The binder covered a patch of the DUF1330 domain-containing protein from Micrococcales that consisted of an exposed helical stretch, the adjoining strands and several loops. Small and nonpolar side chains lay in the middle of this surface, and charged ones lined its rim.

The target sequence was: MAAYISIDMTPHDPEAIAEYERNVQPILASYGGRVIARDEDPIIAEGRREPRLAVLIRFPDKAAFRRFYESDEYAPWKEFRLRNATEDAIVLEGPDDLAV

The starting design, a helical minibinder of 81 residues, was: SERLRRELAELERLLRDPDAPPEEIFAQGLRAASEAGEDIGRAYRDNVQYFASMAGSPEEVREFIRLMGATLLEVLRRALQ

All structures and effects on binding described here were computed by a prediction model, not measured in a laboratory. The binder faced the target with its third and fourth helices. Each variant was made from the template, meaning the best design up to that point. Residues belong to the binder unless marked as the target's.

What Y50I/R78K produced was tighter predicted binding. On helix 3, Y50 had only grazed target R38, whereas the branched, nonpolar isoleucine packed against target V35 on a strand. On helix 4, R78 had formed salt bridges with target D72 and E73, and lysine kept the one to E73. The new hydrophobic contact was a plausible source of the gain, although the replacements were not tested separately. Both entered the template.

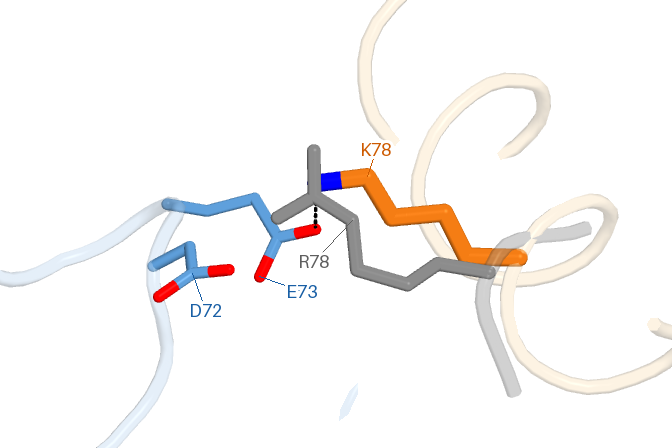
R78K beside target D72 and E73, with the old side chain in gray, the new one in orange and target residues in blue. Each close-up shows one of several predicted models, with close polar atoms joined by dashes; only those that persist from model to model count as bonds in the text.

R42Q/N47D was predicted to reduce affinity relative to the template, and was set aside. N47, on helix 3, had made hydrogen bonds to the backbone of target Q25, G33 and V35, but aspartate engaged only target Q25. An asparagine amide both donates and accepts hydrogen bonds, while a carboxylate only accepts them, which may explain the loss. Q42 lay closer against target R34 than arginine had.

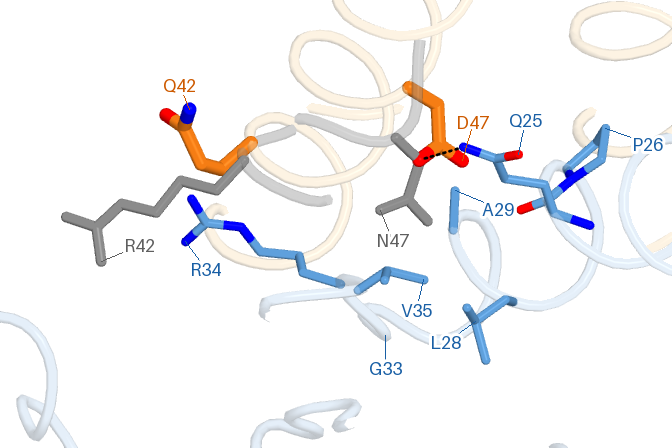
N47D and R42Q with target Q25, P26, L28, A29, G33, R34 and V35.

Computationally, the binder carrying D39E/L67P bound far less favorably than the template, which was retained. On helix 3, position 39 traded packing against target P60 for a salt bridge with target R58. On helix 4, L67 had rested on target N23 and P26, while proline scarcely reached N23. Farther along, L72 lost target S30 and V75 lost target Y31. Proline lacks the backbone hydrogen that a helix relies on, so it may have disturbed this whole face.

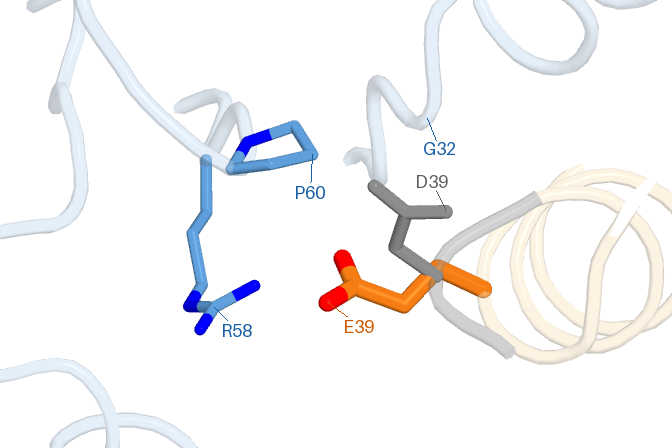
D39E with target G32, R58 and P60.

With R42A/D46P/V48S, the binder likely ranked far below the template, and the variant was discarded. It could not be placed reliably on the target, so only the old contacts offered clues. D46 had formed a salt bridge with target R34, R42 had brushed the same residue, and V48 had made no lasting contact. Losing that bridge while putting proline inside helix 3 was a reasonable, though unproven, cause.

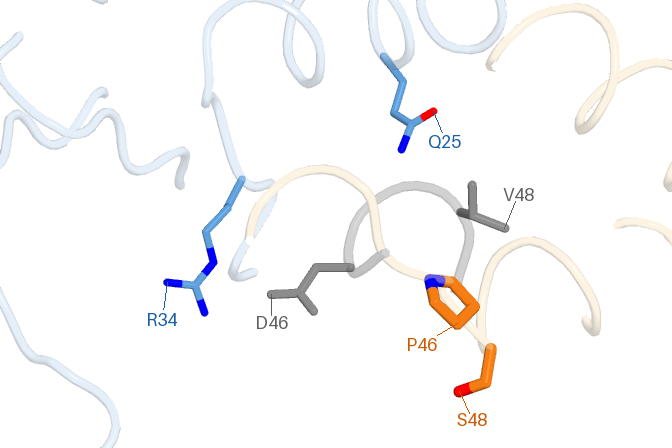
D46P and V48S near target Q25 and R34, with the variant laid onto the earlier design's pose.

One would expect the R42V/F64L variant to bind more weakly than the template, and it was not kept. V42 packed against target R34, but on helix 4 the smaller leucine gave up the contacts of F64 with target R22 and Q25. Nearby, L67 lost target P26. A broad aromatic ring probably reached the aliphatic stems of those long polar side chains more easily than leucine could.

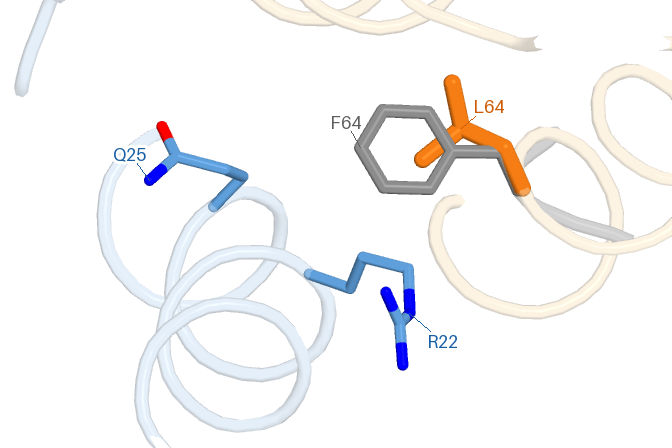
F64L with target R22 and Q25.

Given F64L/E74H, the variant was expected to roughly equal the template, which stayed in place. Leucine again made little contact, just skimming target Q25. However, E74 on helix 4 had held a negative charge near target E73, and histidine replaced that pairing with a hydrogen bond and packing. A gain there may have offset a loss at position 64, or both effects may have been small.

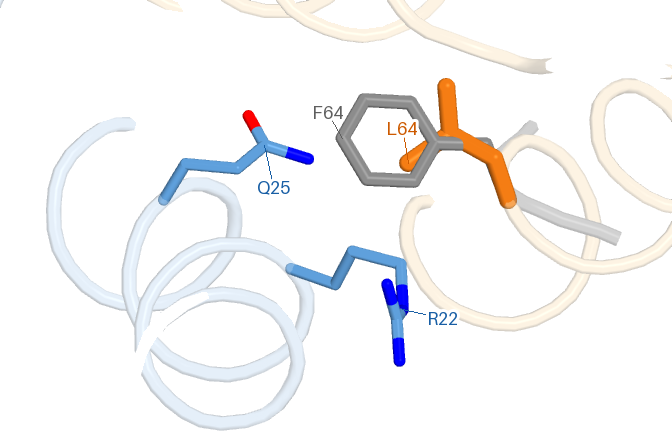
F64L, from the F64L/E74H variant, beside target R22 and Q25.

What R16E/Y44F yielded in the model was tighter binding, and both replacements joined the template. The contacts did not explain this result. Position 16, on helix 1, had no steady contact with the target before or after, and position 44, on helix 3, lightly touched target A29 with or without its hydroxyl group.

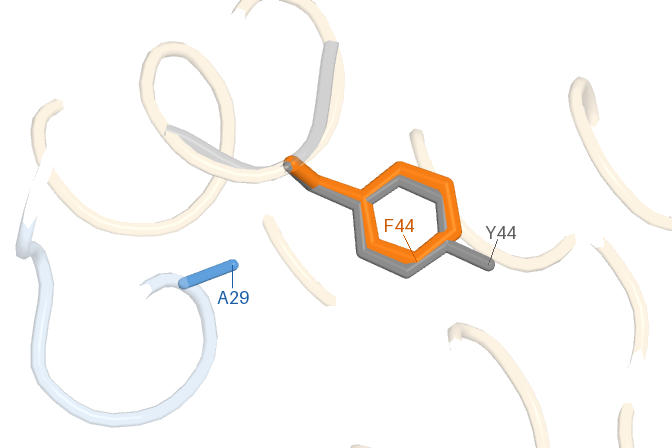
Y44F next to target A29.

L67D/T71I/E74Y was predicted to reduce affinity sharply, leaving the template unchanged. No dependable bound arrangement emerged. In the template, L67 had covered target N23 and P26, T71 had covered target P26 and I27, and E74 had sat near target E73. Burying a charged aspartate against a proline ring would probably be costly, although the other two replacements could have contributed.

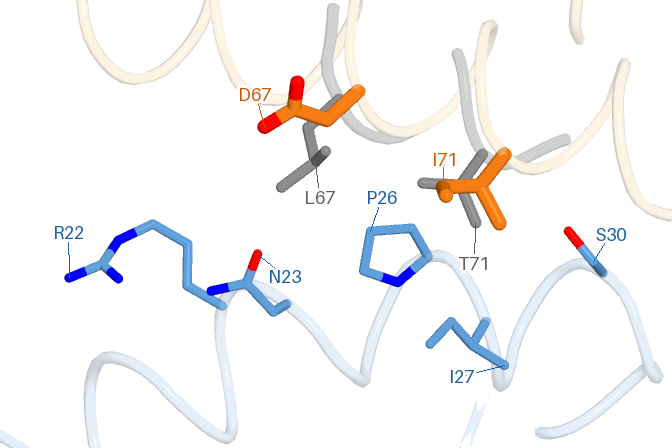
T71I and L67D with target R22, N23, P26, I27 and S30.

Computationally, the binder carrying I50M/M68H bound less favorably than the template and was dropped. M50 still met target V35, and H68, on helix 4, still met target P26. The losses appeared elsewhere: N47 lost its hydrogen bond to the backbone of target G33, M54 left target R38, and F64 left target Q25. The new side chains apparently kept their partners while unsettling the fit of their neighbors.

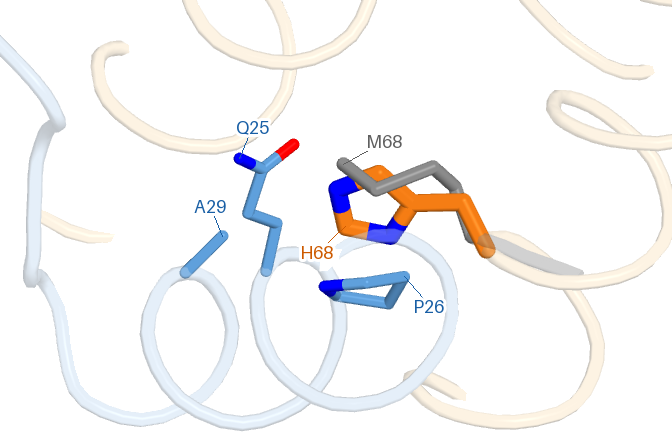
M68H with target Q25, P26 and A29.

With E63D/F64L/L72F, the binder likely ranked far below the template in predicted binding, and none of the three was kept. L72, on helix 4, had packed against target S30, and phenylalanine spread onto target P26 and A29 as well, while L67 lost target P26. F64 had covered target R22, Q25 and P26, but leucine only grazed Q25. Position 63 had no steady contact in either form. The wider reach of F72 thus did not amount to a better interface.

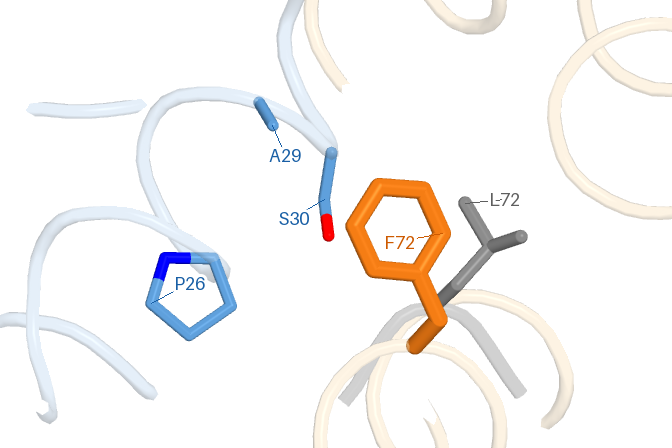
L72F with target P26, A29 and S30.

One would expect the I25V/M68F variant to bind less tightly than the template, so it too was set aside. Position 25, on helix 2, made no steady contact before or after. F68 extended beyond target P26 to Q25 and A29, but F64 lost target Q25 and L67 lost target P26. The rigid ring may have crowded neighbors that flexible methionine accommodated, though an effect of I25V on the binder's fold could not be excluded.

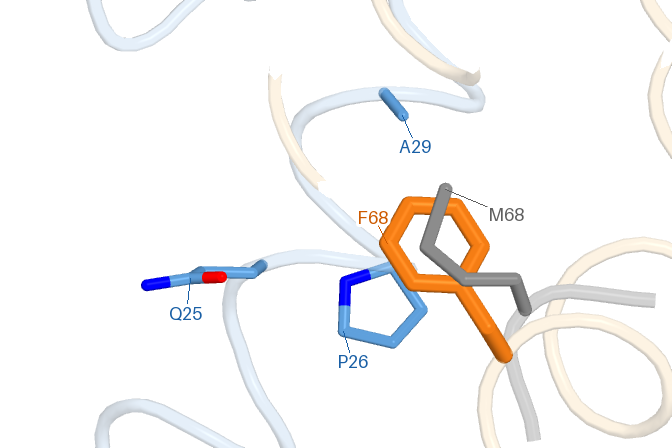
M68F with target Q25, P26 and A29.

Given E63D/F64L, the variant was expected to fall short of the template and was not adopted. Position 63 again lacked a partner, and L64 kept only a glancing contact with target Q25, while F51 shifted from target R22 to E21 and Q25. This variant differed from E63D/F64L/L72F only at position 72 and suffered less, which pointed to L72F as an added penalty in that background.

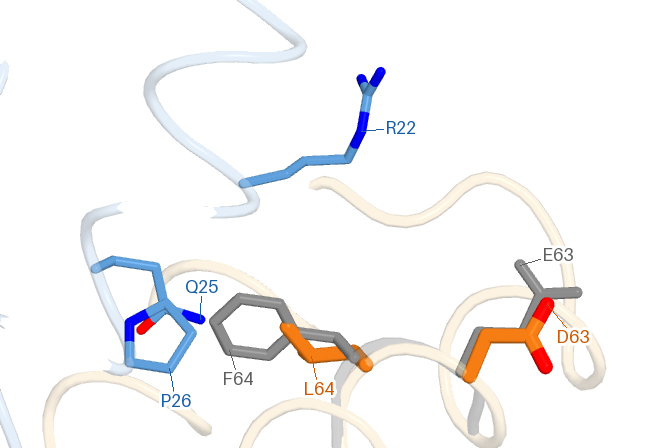
F64L and E63D with target R22, Q25 and P26.

What Q49E/S53P/A55M produced was tighter predicted binding, and this variant became the template. In the loop after helix 3, A55 had made no steady contact, whereas the longer methionine reached target R22. Positions 49 and 53 stayed clear of the target, though proline near the end of the helix may have adjusted the local backbone. D46 added packing against target R34, and F51 moved from target R22 to E21 and Q25, while F64 and L67 lost target P26. No single replacement could be credited.

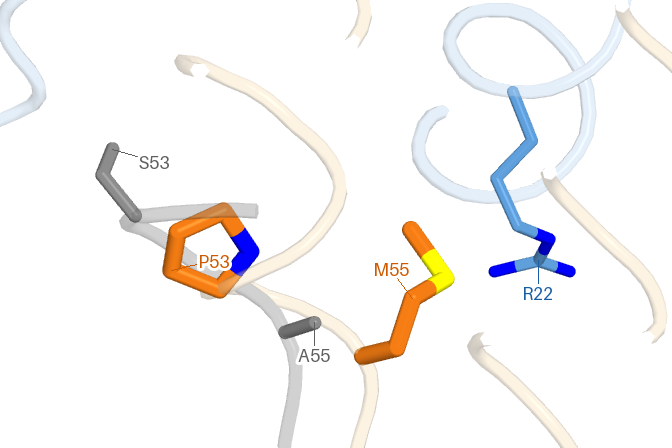
A55M and S53P near target R22.

L67Y/L72R was predicted to lower affinity greatly, and the template stood. The variant had no reliable position on the target. The two leucines had lain against target N23 and S30, respectively, and a bulky ring and a long charged chain probably fitted poorly where helix 4 ran so close to the target's helix.

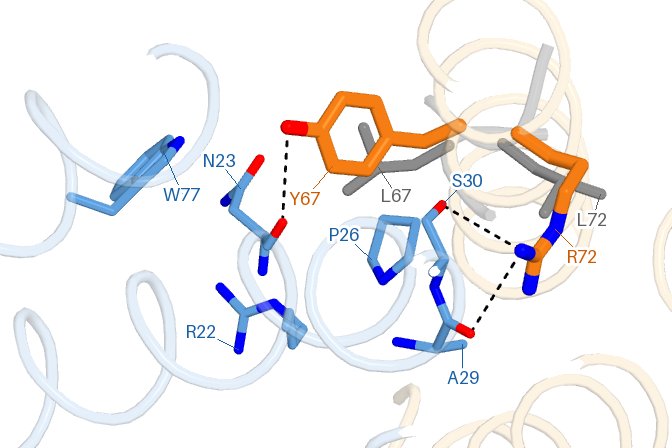
L67Y and L72R with target R22, N23, P26, A29, S30 and W77.

Computationally, the binder carrying M55A/K78R bound comparably to the template, which was therefore kept. Both replacements restored starting residues. Alanine gave up the contact with target R22, and arginine bridged only to target E73, where lysine in this template had reached both D72 and E73. Unless opposing effects cancelled, neither M55 nor K78 was essential to the earlier gains.

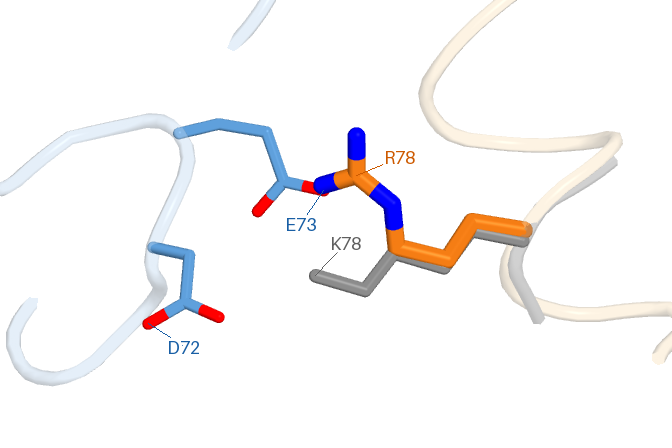
K78R with target D72 and E73.

With F44S/L67I, the binder likely ranked far below the template in the model, and the variant was rejected. The binder shifted on the target, and neither new residue made steady contact, whereas F44 had brushed target A29 and L67 had packed against target N23. N47 and M68 also lost their contacts with target Q25, and M55 left target R22. F44 may have supported the binder's own fold, and beta-branched isoleucine may have suited helix 4 less well than leucine.

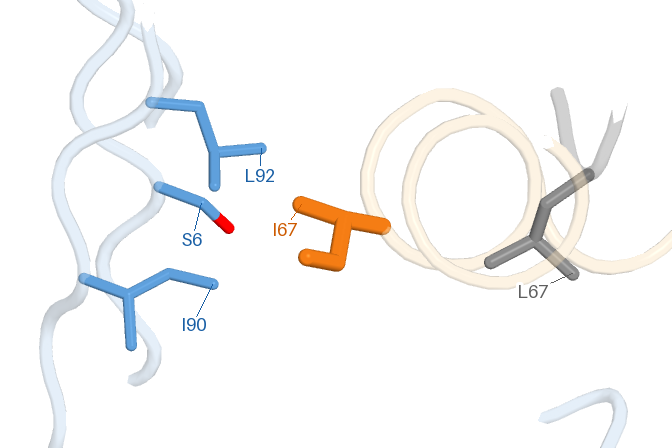
L67I with target S6, I90 and L92, with the old binder laid onto the new pose.

The best design overall carried R16E/Y44F/Q49E/Y50I/S53P/A55M/R78K. It was predicted to bind far better than the starting design, with a confidently modelled interface.

Its sequence was: SERLRRELAELERLLEDPDAPPEEIFAQGLRAASEAGEDIGRAFRDNVEIFAPMMGSPEEVREFIRLMGATLLEVLRKALQ

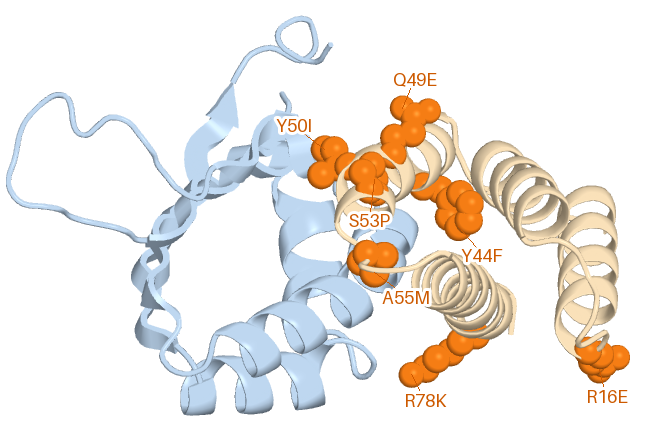
The whole final complex, with the target in pale blue, the binder in pale orange and side chains that differ from the start as orange spheres.

Taken together, the predictions favored a binder whose third helix combined polar anchors with nonpolar packing along the target's strands. An amide at N47 bonded to the backbone of target Q25, G33 and V35, and a small A43 fitted against target A29, G32 and R34. Hydrophobic I50, F51 and M54 together covered target V35 and R38. At the rim, the favored design paired opposite charges: D39 with target R58, D46 with target R34, and a basic residue at position 78 with the target's acidic D72 and E73 loop.

Along the target's helical stretch, the predictions favored a closely fitted, mostly nonpolar face on helix 4, with an aromatic F64, leucines at 67 and 72, a flexible M68, and compact T71 and V75. Every variant that replaced L67 fared far worse, although each carried other replacements too. The changes to avoid, with the same caution, were proline at 46 or 67, charge at 47, 67 or 72, rings at 68 or 72, and serine in place of the aromatic residue at 44. Touching more of the target with one large side chain did not in itself improve predicted binding.